Engineer: A tryptophan sits on a strand at this site, near prolines and an arginine-rich loop. The target is transcription elongation factor GreAB from a Lentisphaerota bacterium, possibly a single domain of it.

Target sequence: MAEILISREDCLRIEKAIAEQRSRHAGRDRDDLVRLEGELNRAKKVAVEDLSADVVALDREVTMIDLEDNSEETYRLVLPGQADVSRLRISVLAPIGAALLGYREGDQVEWPVPGGLRRLRIKRVTRPTVSAVGEGG

Starting nanobody: EVKLVESGGGLVQPGGSLRLSCAASGSDFYLFTMGWYRQTPGKQRDLVADINLRGFTNYGDSVKGRFTISRDNTKNTVYLQMNSLKPEDTAVYYCYGSDAFDQEYWGQGTQVTVSS

The predicted pose of the binder on its target:
């Protein structure tokens, strides 16, 4: 199992989010969150400035290619309270978000769907764009 | 758009059995978790059972050993086998699902009544 990369700050933020999710769903133990906690425990933790630009991380955008039909989709990974699927902001705790966290450009993710497996390749990771308030000013 | 359609509810005597079905249509991403909640008047919805795409199951304490959840991924359908039914199992049963983006979907509910 590949070692993932994460900043120390993001690791703490995600661990807090997992704890909050469990309190909202008391008595429910999601298999994918247990796996994510294990991955975070084993992750290589670095300073935020040392986290490679090609790593999927909180507040970064990830562009994925569907290897079957070559379609592309771009998502921003966010904490659960910021999730908005209509704006392509996915929670790091959602199943697809947990599957992507800490992997790099070029990596593949396999996702079971009715009728088979969906194979996605991480094409590009980009840092968030800082938007100037009052465009033109 | 994902839609959940329940079937199989009805009236049954104590000690009897029912089998609920819930079919999902619309498949942008795979439904990661499917399952059932139930609600009696004046109470919150309680987890009955759920099952993820890998077969990991969770059951509410009051139904463990009596209810069995299963899914048929080729039909995008979840089933709840309810055995040894008790009057306390009387409720509206709601099919529930969540997708890979953790969006939640709910059916309209089906009534299960356990009485003699």
């Amino acid at each position: 199992m590949a070692e993932i990369l994460i900043s120390r700050e993001d690791c703490l933020r995600i661990e807090k989010a997992i704890a909050e999710q469990r309190s909202r769903h008391a008595g429910r133990d999601r298999d994918d969150l247990v796996r994510l906690e294990g991955e975070l425990n084993r992750a290589k933790k670095v300073a935020v400035e040392d986290l490679s630009a090609d790593v999927v991380a909180l507040d970064r955008e990830v562009t994925m290619i569907d290897l079957e039909d070559n379609s592309e989709e771009t998502y921003r990974l966010v904490l659960p309270g910021q999730a908005d699927v209509s704006r392509l902001r996915i929670s790091v705790l959602a199943p697809i978000g947990a599957a992507l966290l800490g992997y790099r450009e070029g990596d593949q993710v396999e996702w079971p769907v009715p009728g088979g497996l969906r194979r996605l390749r991480i094409k590009r990771v980009t840092r968030p764009t800082v938007s100037a308030v009052g465009e033109g000013g | 758009e994902v839609k959940l359609v329940e079937s199989g509810g009805g009236l049954v005597q104590p000690g009897g059995s029912l089998r609920l079905s819930c079919a999902a249509s619309g498949s942008d991403f795979y439904l990661f978790t499917m399952g059932w909640y139930r609600q009696t008047p004046g109470k919150q919805r309680d987890l009955v059972a759920d099952i993820n795409l890998r077969g990991f199951t969770n059951y509410g304490d009051s139904v463990k050993g009596r209810f069995t959840i299963s899914r048929d991924n080729t039909k995008n359908t979840v089933y709840l086998q309810m055995n040894s039914l008790k009057p306390e199992d009387t409720a509206v049963y709601y099919c529930y699902g969540s997708d890979a983006f953790d969006q939640e979907y709910w059916g309209q509910g089906t009534q299960v009544t356990v009485s003699s």

Analyst: Numbering runs sequentially along each chain, without an antibody scheme. The structures and all effects on binding come from computation, not from experiment.

Engineer: The nanobody's D102, in CDR3, forms a salt bridge with target R30 and rests against A94. What does D102Q do?

Analyst: The variant is expected to be a much weaker binder, with no reliable placement on the target. Glutamine can hydrogen-bond but is neutral, so the missing charge is the likely cause.

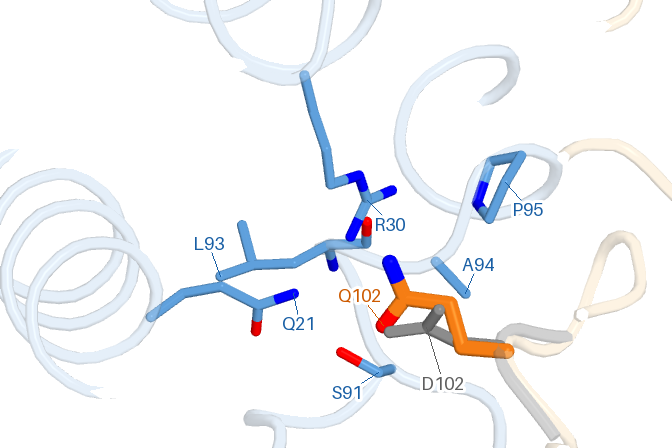
D102Q is overlaid on the earlier pose near target R30 and A94, with the old side chain gray, the new one orange and target residues blue. Here and below, any dashes link polar atoms that lie close in one sampled model; the text goes by what most predictions agree on, which may be fewer bonds.

Engineer: In CDR1, F29 lies against target R118. How about F29I?

Analyst: It is predicted to be very harmful, leaving the binding mode uncertain. A flat aromatic ring may lie along an arginine in a way that branched isoleucine cannot.

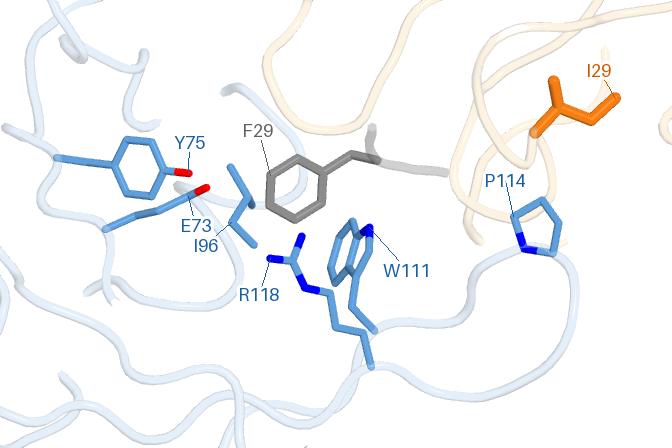
F29I is overlaid on the earlier pose near target W111 and R118.

Engineer: Target R28 makes a salt bridge with D50 in CDR2, and both hydrogen-bonds to and touches Y96 in CDR3. What about D50Y+Y96N?

Analyst: This variant is predicted to bind far more weakly, and no dependable complex emerges. R28 loses an acid and an aromatic partner together, so either loss could be responsible.

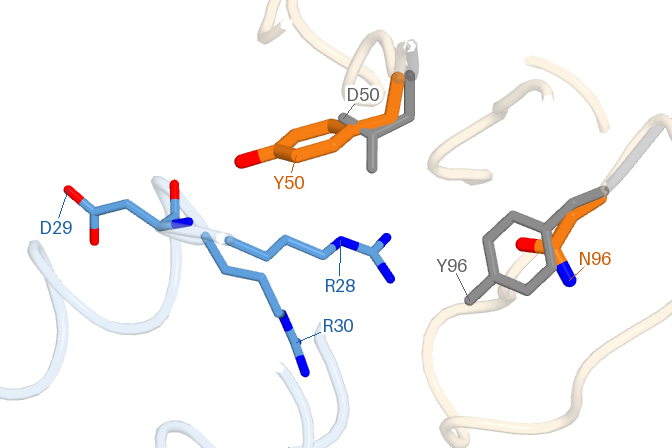
D50Y+Y96N is overlaid on the earlier pose beside target R28, D29 and R30.

Engineer: In CDR3, A100 touches target I96 and W111 and shares a backbone hydrogen bond with I96, while Q103 contacts V85. What comes of A100L+Q103Y?

Analyst: The variant is expected to be a stronger binder and becomes the best design so far. L100 keeps the backbone bond and the W111 contact, while Y103 only grazes V85. Elsewhere, the nanobody's Y37 hydrogen-bonds to R28 and its L53 reaches W111, though its F32 leaves P95. Leucine may cover the tryptophan better, but neither mutation is tested alone.

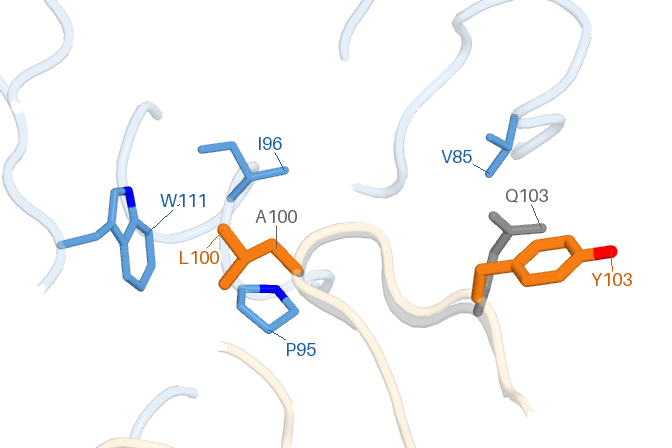
A100L+Q103Y is shown with target V85, I96 and W111.

Engineer: In that design, R54 in CDR2 forms a salt bridge with target D31 but sits near the like-charged R35. And R54H?

Analyst: Binding is predicted to be far weaker, with no trustworthy pose. Histidine is shorter and mostly neutral, so any relief from R35 probably fails to make up for the lost reach and charge.

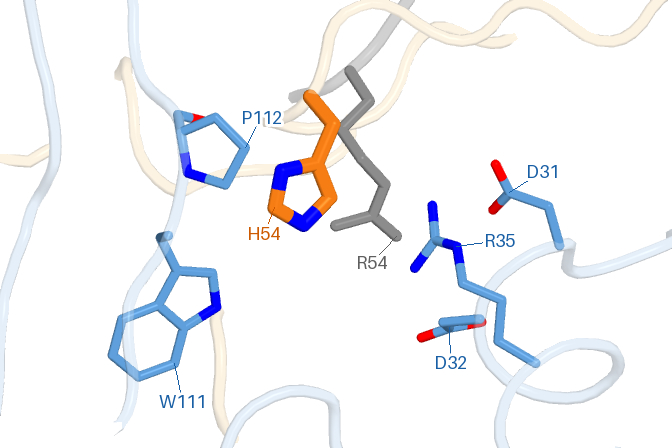
R54H is shown near target D31, D32 and R35.

Engineer: T33 in CDR1 just brushes target R28, and D102 still pairs with R30 and touches A94. What does T33D+D102L give?

Analyst: The pair is predicted to be very harmful, and the nanobody has no clear position. Removing the charge at 102 again is a plausible cause, though T33D could contribute.

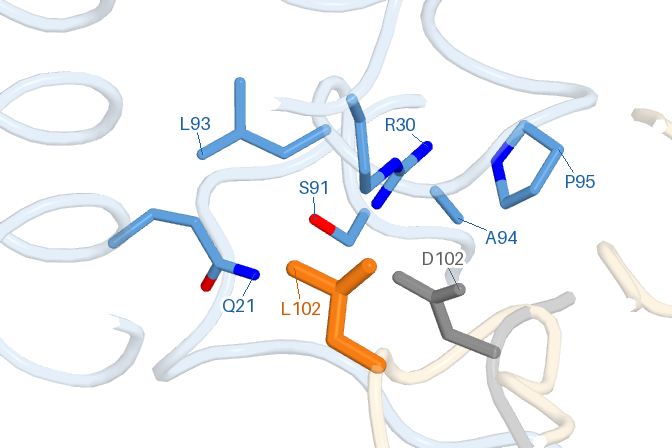
The D102L mutation is shown near target R30 and A94.

Engineer: Y30 in CDR1 rests on target V113 and P114. What happens with Y30F?

Analyst: It is predicted to bind more tightly, so it joins A100L+Q103Y in the best design so far. F30 touches V113, the nanobody's F32 picks up D32 and P95, and L100 settles against I96. The hydroxyl may be a poor match for this nonpolar patch, and removing it may let the neighbors sit closer.

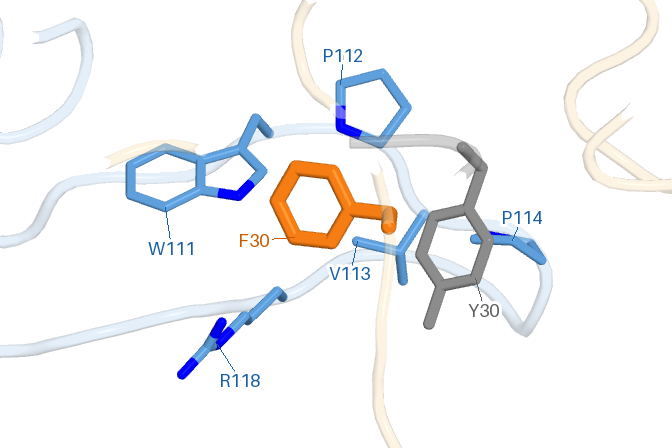
Y30F is shown beside target P112, V113 and P114.

Engineer: F101 in CDR3 nestles among target Y75, V85, I90 and I96. What about F101G?

Analyst: The variant is expected to be a far weaker binder, without a convincing docked structure. Glycine presumably leaves that hydrophobic patch uncovered and may also loosen the loop.

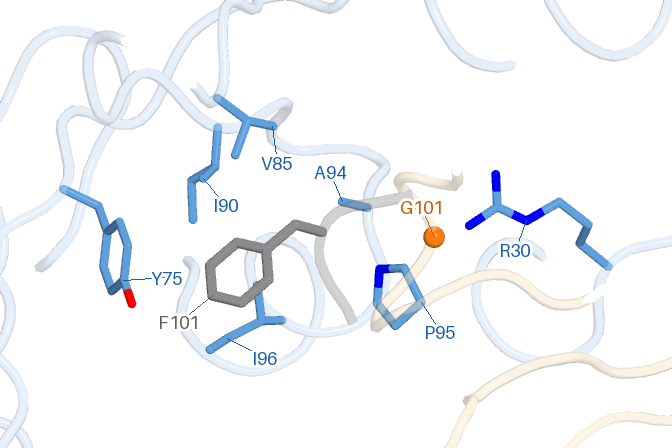
F101G is overlaid on the earlier pose among target Y75, V85, I90 and I96.

Engineer: In CDR2, D50 pairs with target R28, and F56 lies over D29 and D31. How does D50E+F56Y fare?

Analyst: Conservative as both mutations look, together they are predicted to be very harmful, and the pose is unresolved. A longer acid or an added hydroxyl might crowd the target's loop, but this variant cannot separate the two.

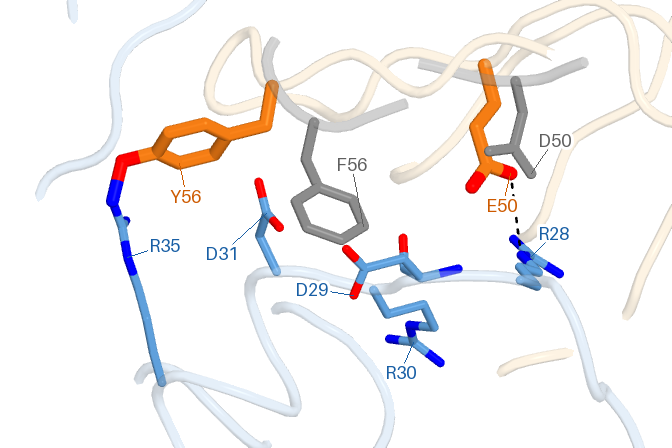
D50E+F56Y is shown with target R28, D29 and D31.

Engineer: And T33D alone, where the threonine only skims target R28?

Analyst: It is predicted to bind more weakly, even though D33 forms a salt bridge with R28. The contacts don't explain that. Perhaps a second acid beside the nanobody's D50 costs more in repulsion and lost hydration than it gains. The drop is smaller than for T33D+D102L, which points toward D102L there, although the backgrounds differ.

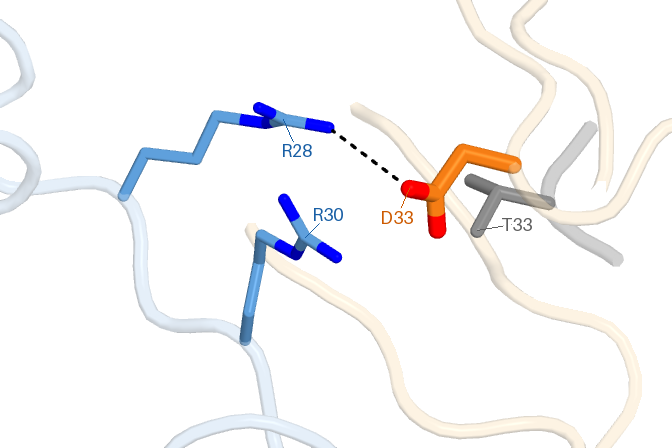
T33D is shown near target R28 and R30.

Engineer: What does D50E do by itself, at the salt bridge with target R28?

Analyst: This variant is expected to be a much weaker binder, with no credible placement. D50E is therefore enough to account for the earlier pair's result, and the effect of F56Y stays unknown. Since the charge is preserved, the site probably needs aspartate's short reach too.

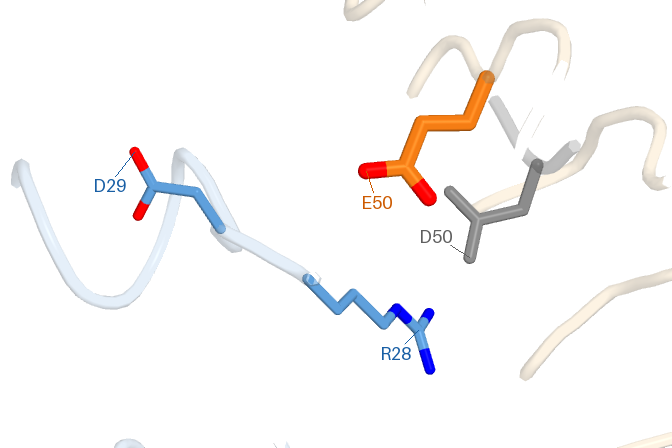
D50E is shown beside target R28 and D29.

Engineer: L53 in CDR2 now makes only glancing contact with target P112. What about L53Y?

Analyst: The mutation is predicted to be harmful. Y53 hydrogen-bonds to W111 and lies against both W111 and P112, so the contacts alone give no reason for the loss. The larger ring might strain the surrounding fit.

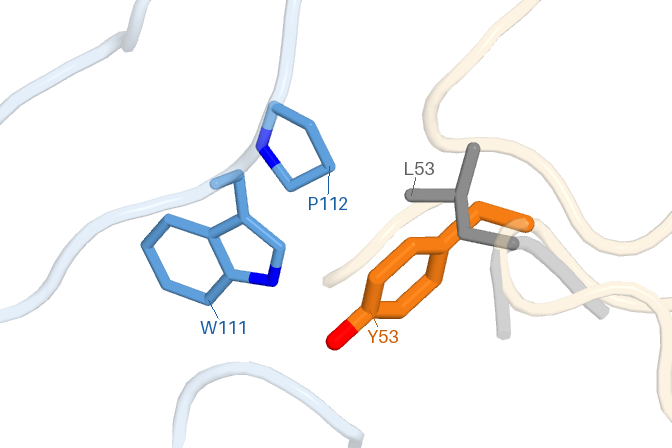
L53Y is shown with target W111 and P112.

Engineer: In CDR3, Y96 now hardly meets target R28, and Y103 has no lasting partner. What does Y96W+Y103R do?

Analyst: The variant is predicted to bind more tightly, and both mutations enter the best design so far. W96 lies against R28 and R103 against V85, although the nanobody's R54 loses its salt bridge with D31. A broad indole suits arginine's flat charged group, and the aliphatic stem of R103 can cover a valine. Either mutation could be behind the gain.

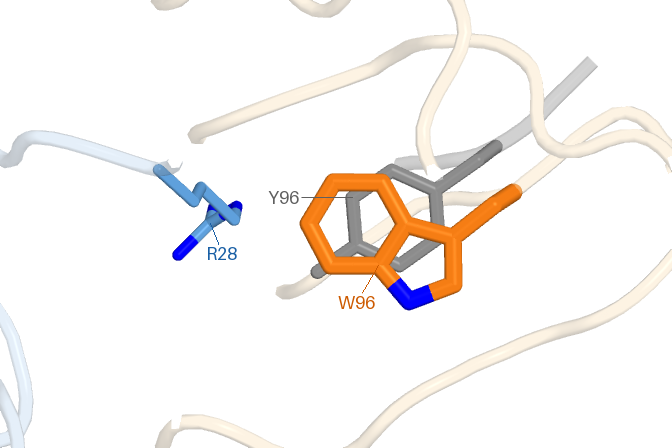
The Y96W mutation is shown with target R28.

Engineer: D102 retains its salt bridge with target R30 and its contact with A94. How about D102F?

Analyst: It is predicted to be very harmful, and no well-defined complex results. Glutamine, leucine and phenylalanine differ in size and polarity but all lack a negative charge, which suggests the charge is what matters.

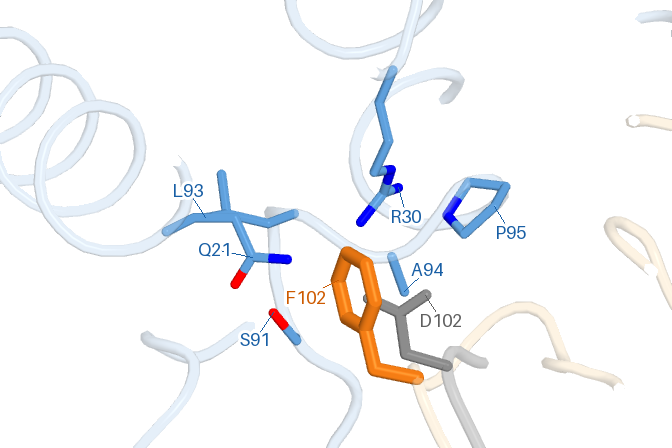
D102F is overlaid on the earlier pose near target R30 and A94.

Engineer: F30 in CDR1 now rests on target P114. What comes of F30L?

Analyst: The variant is expected to be a stronger binder, and the mutation is kept. L30 touches P112, V113 and P114, and its backbone hydrogen-bonds to that of P112. The nanobody's F29 gains contact with W111 and R118, and its R54 pairs with D31 again. A smaller nonpolar side chain probably lets CDR1 approach more closely, in keeping with the earlier step from tyrosine to phenylalanine.

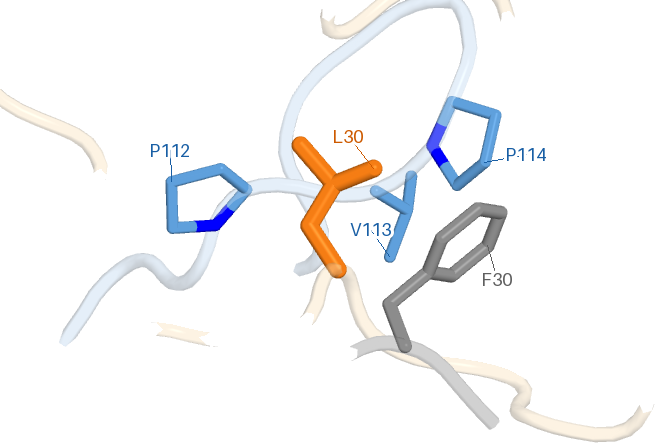
F30L is shown against target P112, V113 and P114.

Engineer: Which design is best overall?

Analyst: That last variant, which is Y30L+Y96W+A100L+Q103R relative to the start. It is predicted to bind far more tightly than the starting nanobody, with a confidently modelled interface.

Final sequence: EVKLVESGGGLVQPGGSLRLSCAASGSDFLLFTMGWYRQTPGKQRDLVADINLRGFTNYGDSVKGRFTISRDNTKNTVYLQMNSLKPEDTAVYYCWGSDLFDREYWGQGTQVTVSS

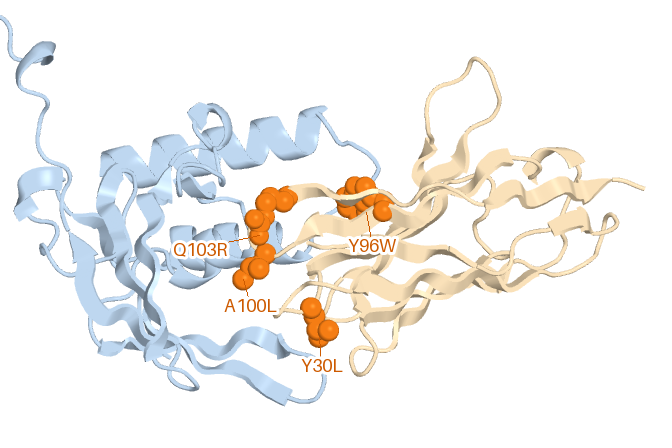
The whole final complex shows the target in pale blue, the nanobody in pale orange and the side chains that differ from the start as orange spheres.

Engineer: So what does this target want from a binder?

Analyst: The predictions favor short acids facing its loop arginines: the nanobody's D50 against R28, and D102 against R30. They also favor keeping R54 near target D31, although that salt bridge comes and goes.

On the nonpolar side, they favor the nanobody's F101 on the patch formed by Y75, V85, I90 and I96, its F29 beside R118 and W111, and a compact leucine at 30 along P112 to P114. L100 against W111, W96 against R28 and R103 against V85 belong to the preferred design, but each arrives with another mutation, so their individual value is uncertain.

The predictions argue against neutralizing D102, lengthening D50, shortening R54, or removing the rings of F29 and F101. They also disfavor an extra acid at 33 and a tyrosine at 53, where a new salt bridge or hydrogen bond still comes with weaker predicted binding.